The target is a pseudouridine synthase RsuA/RluA-like domain-containing protein from Gammaproteobacteria, possibly just one domain of it. The site is a stretch of strands, bordered by loops and a little helix, and the binder is a 70-residue minibinder. Every structure and every verdict on binding here comes from computation, not measurement.

Target: MPPAGKHYVALLQGVLAGGARTVDAPLLRRETGERRVVVDAAGKPAQTHFTPRRRFRDATLTDVRLGTGRTHQVRVHAAYLGHPLAGDERYGDPKATGAWKQRGLTRLFLHAARLSFPHPATGQTVDVESPLPKDLARVLESLDA

Starting binder: DDDELEELAEAFIRRRPNGLGPLLRPLKEQYDAPVRKAKSPEDKAAARKEKRLAIRGFLKFVLADDDDDD

Binder Leu23 and Phe58 begin against the strands that carry target Leu115, Phe117 and Val128, and an acidic tail reaches toward target Lys6 and Arg70. Each round changes the parent, the best design so far, and is compared with it.

Round 1 makes L20F in the binder's second helix, and predicted affinity rises. Leu20 only grazes target Tyr8, Ala112 and Leu115, whereas Phe20 packs against them and reaches Lys6 and His7. The broad ring probably covers a largely nonpolar patch that leucine leaves underfilled. Binder Asn18 and Pro22 lose contacts, while Gln30 and Val62 gain hydrogen bonds. This design becomes the parent.

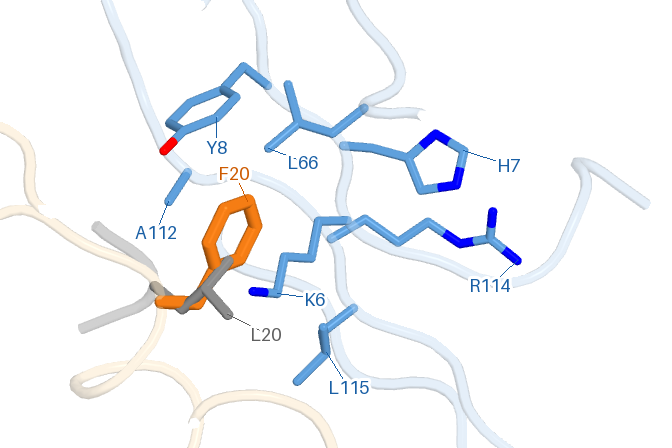
L20F near target Lys6, Tyr8, Ala112 and Leu115, with the old side chain gray, the new one orange and target residues blue. Each close-up shows one of several predicted models, with close polar atoms joined by dashes; the text counts only contacts that most of the models share.

Round 2 combines A54D, F61H and D67R, giving a far poorer predicted binder. In the third helix, Asp54 hydrogen-bonds to target His119 and meets Val126, where alanine made little contact. His61 keeps target Phe117 but gives up Leu115. In the tail, Arg67 trades bonds to target Tyr8 and Gly69 for one to Thr71. Binder Glu50 also loses its backbone hydrogen bond to target His119. Charge beside a nonpolar surface may be costly, but the three changes cannot be separated. The parent stays.

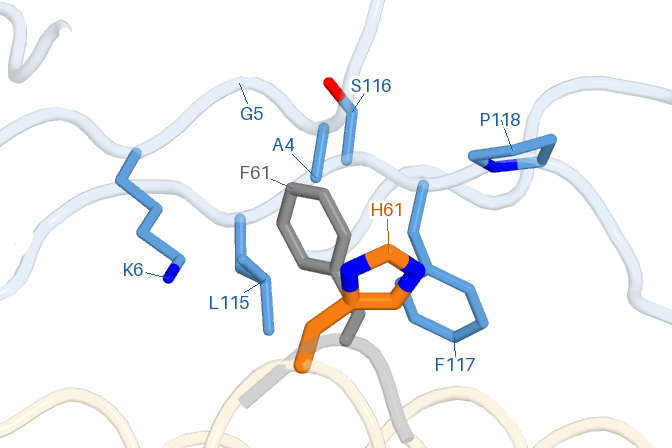
F61H near target Ala4, Lys6, Leu115 and Phe117.

Round 3 pairs F61V with D69N and is expected to enhance affinity. Val61 retains only target Phe117 from the ring's wider footprint. Asp69 had a salt bridge to target Arg75; neutral Asn69 hydrogen-bonds to Tyr8, Val74 and Arg75 and lies against His72 and Leu110. Removing the charge may let the tail settle closer, though either change could supply the gain. Both carry forward.

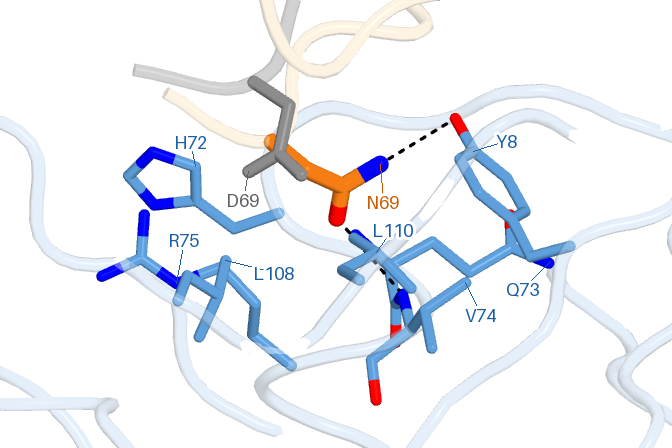
D69N near target Tyr8, His72, Val74, Arg75 and Leu110.

In round 4, K60R, D65N and D70I leave predicted affinity about level. Binder position 60 has no lasting target contact with either side chain. Asn65 gives up the salt bridge to target Lys6, and Ile70 replaces backbone hydrogen bonds to His72 and Arg75 with glancing contacts. These tail interactions seem dispensable, perhaps because water competes well for exposed polar groups. None of the changes is kept.

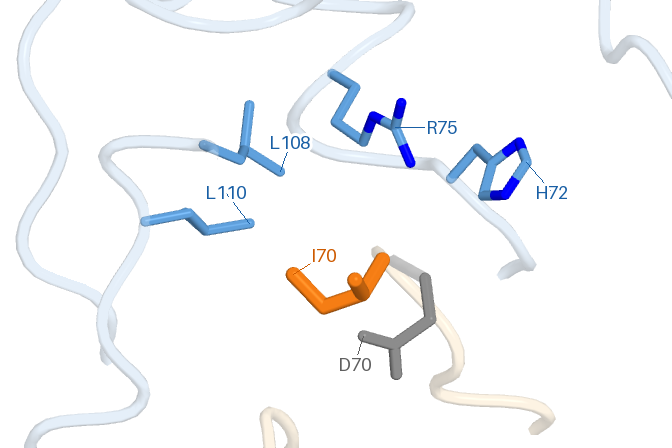
D70I near target His72, Arg75, Leu108 and Leu110.

Round 5 tries A54H with D70I, and predicted affinity falls sharply. Where Ala54 brushed target Phe117 and His119, histidine presses on His119 and Val126. Ile70 preserves its backbone bonds to target His72 and Arg75. Binder Glu50 again swaps its backbone bond to target His119 for a side-chain one. Since D70I was tolerated in round 4, suspicion falls on position 54, where anything bulkier than alanine may shift the helix. The parent is unchanged.

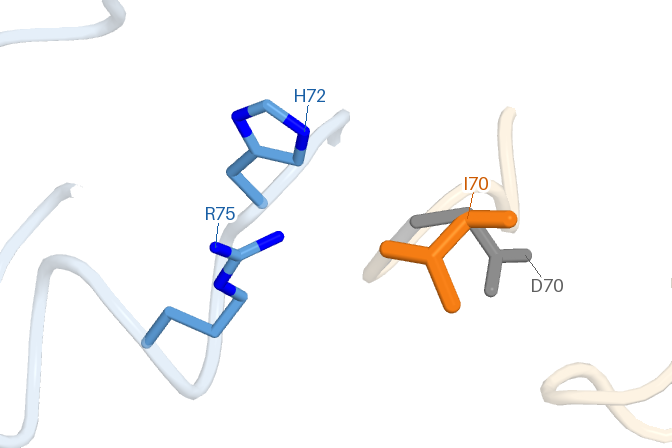
D70I beside target His72 and Arg75.

Round 6 makes Q30R, A54H and D70I, a set predicted to be very harmful. Arg30, in the second helix, hydrogen-bonds to the backbone of target Asp127, which the parent's glutamine hardly touches. Ile70 bonds to target Arg75 and meets Leu110. His54 again sits on target His119 and Val126, and binder Glu50 again loses its backbone bond. The arginine's added bond does not rescue the combination, and the parent stands.

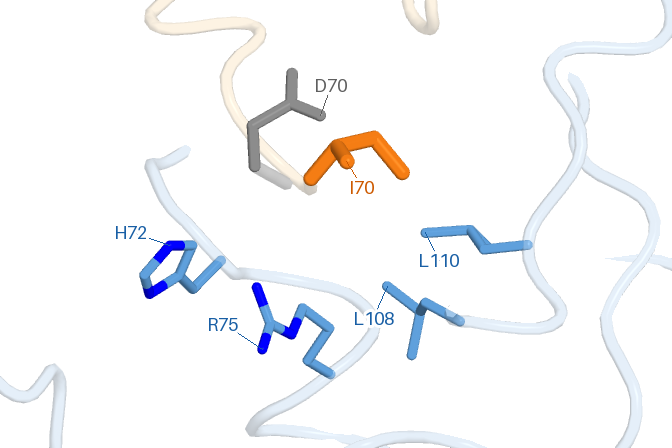
D70I with target His72, Arg75, Leu108 and Leu110.

Round 7 brings P26I, D65N and D68P, and the result is a better predicted binder. Pro26 lay on target Val128, while Ile26 lies on Ser130. Nearby, binder Leu23 gains target Ala112 and Ala113 and releases Leu115, and binder Asn18 meets target Arg107. Asn65 and Pro68 give up salt bridges to target Lys6 and Arg35, and the latter also loses a backbone bond to His72. Replacing proline restores a backbone NH and may help the second helix seat itself, though that change is not isolated. All three enter the parent.

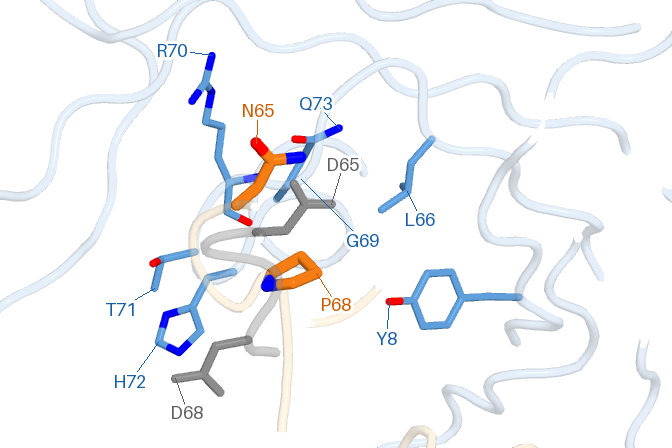
D68P and D65N near target Tyr8, Gly69, Arg70, Thr71 and His72.

Round 8, with E29K and P34K, is predicted to be harmless. Both positions lie in the second helix and make no persistent target contact before or after, which probably explains why the added positive charge matters so little. Neither is adopted.

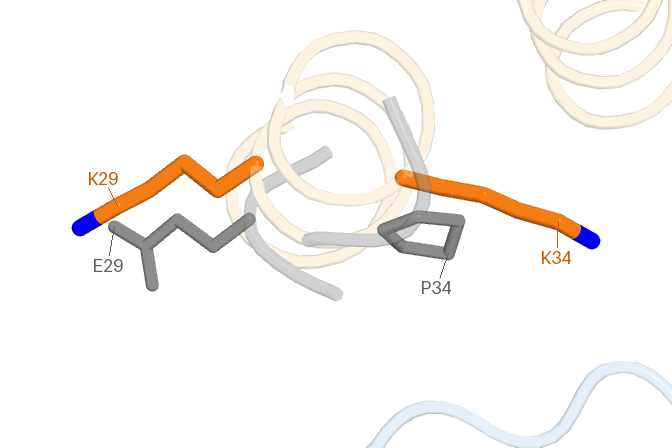
E29K and P34K, with no target residue close enough to draw.

Round 9 tests F20H and N69D, and predicted affinity holds steady. His20 keeps target Tyr8 and Ala112 but loses Lys6 and Leu115, so a smaller, more polar ring appears adequate. In this parent Asn69 only skims target Arg75 and Leu110, and Asp69 only skims Tyr8, suggesting that its round 3 contacts are not essential. The parent remains.

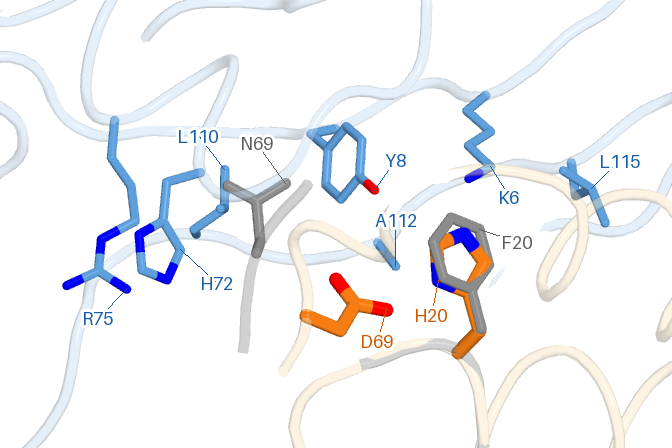
F20H and N69D near target Lys6, Tyr8, Arg75, Ala112 and Leu115.

In round 10, N18W, F58I and D66Y are expected to reduce affinity greatly. Trp18, in a loop, rests on target Arg107 as asparagine did, and tail position 66 exchanges faint contacts with Gly69 and Arg70 for one with Lys6. In the third helix, Ile58 holds target Phe117 but no longer spans to Leu115. Binder Phe20 loses that leucine too, and Glu50 loses its backbone bond. Uncovering the nonpolar patch is a plausible cause, although the other changes may contribute. The set is dropped.

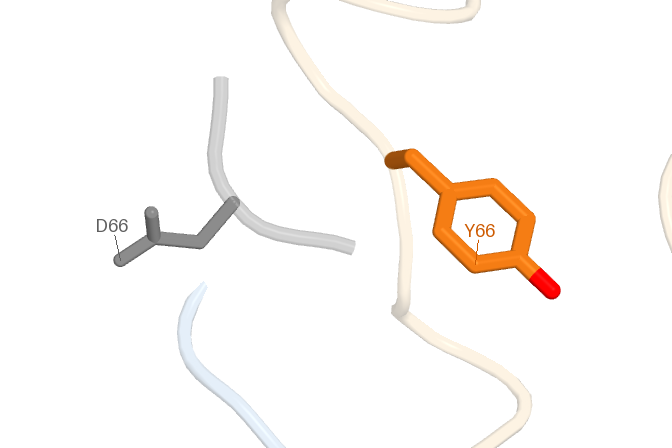
D66Y, with the old binder laid onto the new pose and no target residue close enough to draw.

Round 11 introduces G19W and L23Y, which yield a much poorer predicted binder. In the parent, loop residue Gly19 sits just off target Ala112, and Leu23 nestles among Ala112 to Arg114 and Val128 to Ser130. The variant cannot be placed reliably, so its contacts are unknown. Two large rings may simply not fit, and the loop may need glycine's flexibility. Neither change is retained.

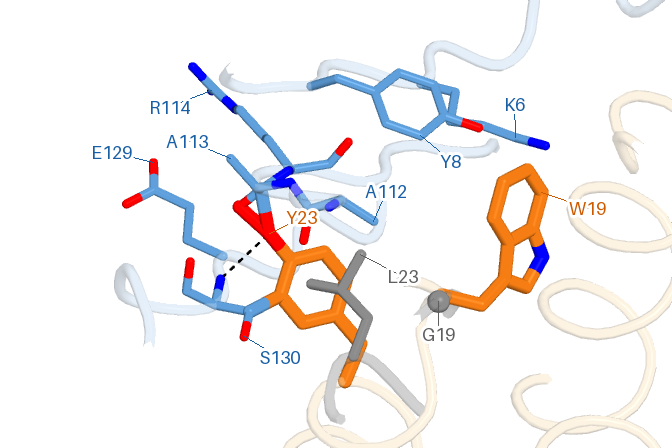
L23Y and G19W near target Ala112, Ala113, Arg114, Glu129 and Ser130.

Round 12 makes K60R alone, with no real shift in predicted affinity. Lys60 has no stable target contact, and arginine just reaches target Pro120. This third-helix position seems peripheral, and the parent keeps lysine.

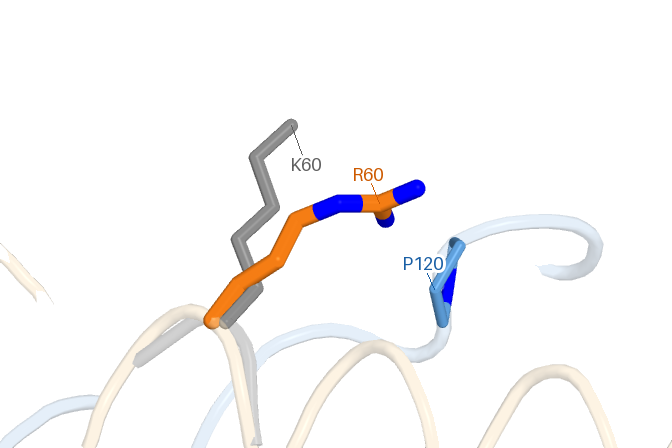
K60R beside target Pro120.

Round 13 tries E50D, also in the third helix, and it is predicted to be harmless. Both acids bond to target His119 through the binder's backbone, so side-chain length apparently matters little. Glu50 stays.

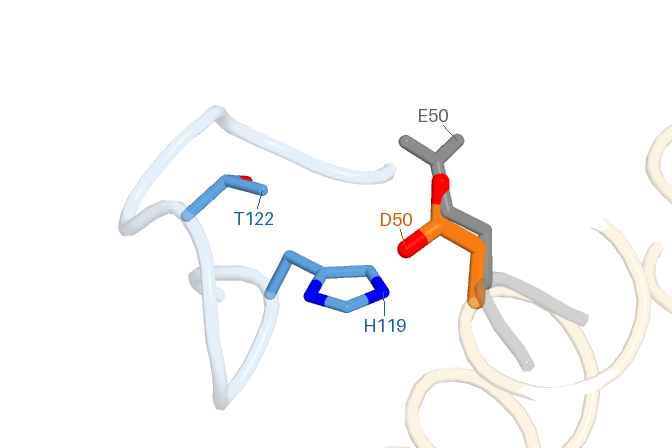
E50D near target His119 and Thr122.

With F20P and V61F in round 14, predicted affinity drops steeply. Pro20 abandons target Lys6, Tyr8 and Leu115 and scarcely meets Ala112. Phe61 spreads from target Phe117 onto Ala4, Gly5, Lys6 and Leu115. Earlier parents carried Phe61, so proline is the likelier problem: it lacks the reach of phenylalanine or histidine and constrains the backbone. The parent is retained.

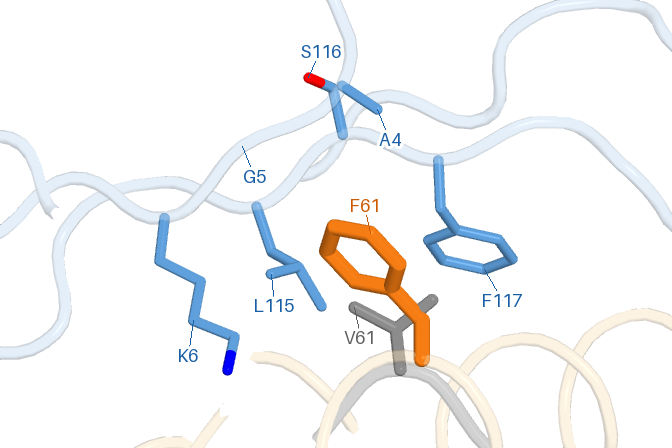
V61F near target Ala4, Gly5, Lys6, Leu115 and Phe117.

Round 15 joins E50D and P68D to give a comparable predicted binder. Asp50 keeps the backbone bond to target His119 and adds a side-chain bond. Asp68 hydrogen-bonds to target His72, which proline only brushed, and binder Asp67 gains a salt bridge to target Lys6. Extra polar contacts again bring no clear benefit, and both changes are set aside.

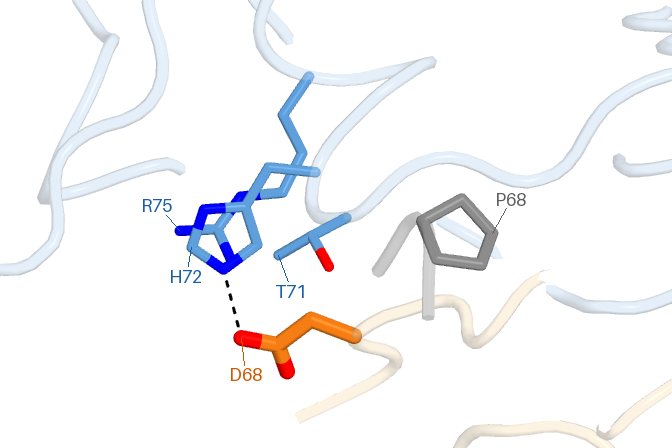
P68D near target Thr71, His72 and Arg75, with the old binder laid onto the new pose.

Round 16 makes L23E and N69R, which are expected to reduce affinity. Glu23 stays against target Val128 to Ser130 and hydrogen-bonds to the serine, but leaves Ala112 to Arg114. Tail position 69 remains marginal, moving from target Arg75 and Leu110 to Thr71. A carboxylate probably suits this snug spot less than leucine does, though the arginine may share the cost. The parent stays.

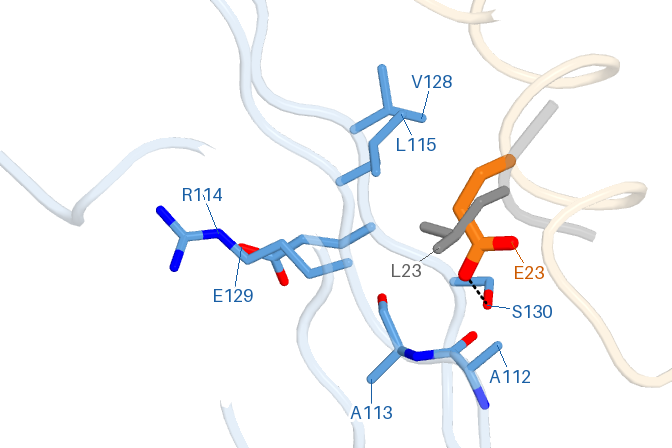
L23E near target Ala112, Arg114, Val128, Glu129 and Ser130.

The best design overall comes from round 7. It carries L20F, P26I, F61V, D65N, D68P and D69N, and is a far better predicted binder than the start, with a confidently modelled interface.

Final binder: DDDELEELAEAFIRRRPNGFGPLLRILKEQYDAPVRKAKSPEDKAAARKEKRLAIRGFLKVVLANDDPND

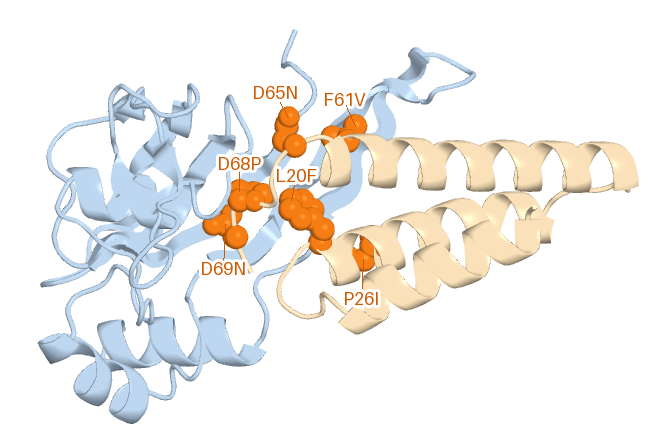
The final complex, with the target pale blue, the binder pale orange and side chains that differ from the start as orange spheres.

The predictions favor a binder that covers the target's strands with well-fitted nonpolar side chains. Position 20 wants an aromatic ring over target Tyr8 and Ala112: phenylalanine is the only change shown to help on its own, and histidine appears tolerated. The other preferences are inferred from contacts and combined changes. Binder Leu23 fits between target Ala112 and Ser130, with Ile26 and Leu27 continuing along Ser130 and Val128. Binder Phe58 spans target Leu115 and Phe117, and valine suffices at 61. Near target His119, the models favor a small Ala54, packing from Leu53 and a backbone hydrogen bond from position 50, whose loss always accompanies a large predicted drop.

They disfavor proline at 20, bulk at 19 and 23 together, charge at 23, a smaller side chain at 58 and larger ones at 54. Binder positions 29, 34 and 60 tolerate the substitutions tried, and salt bridges from the tail appear to add little predicted affinity.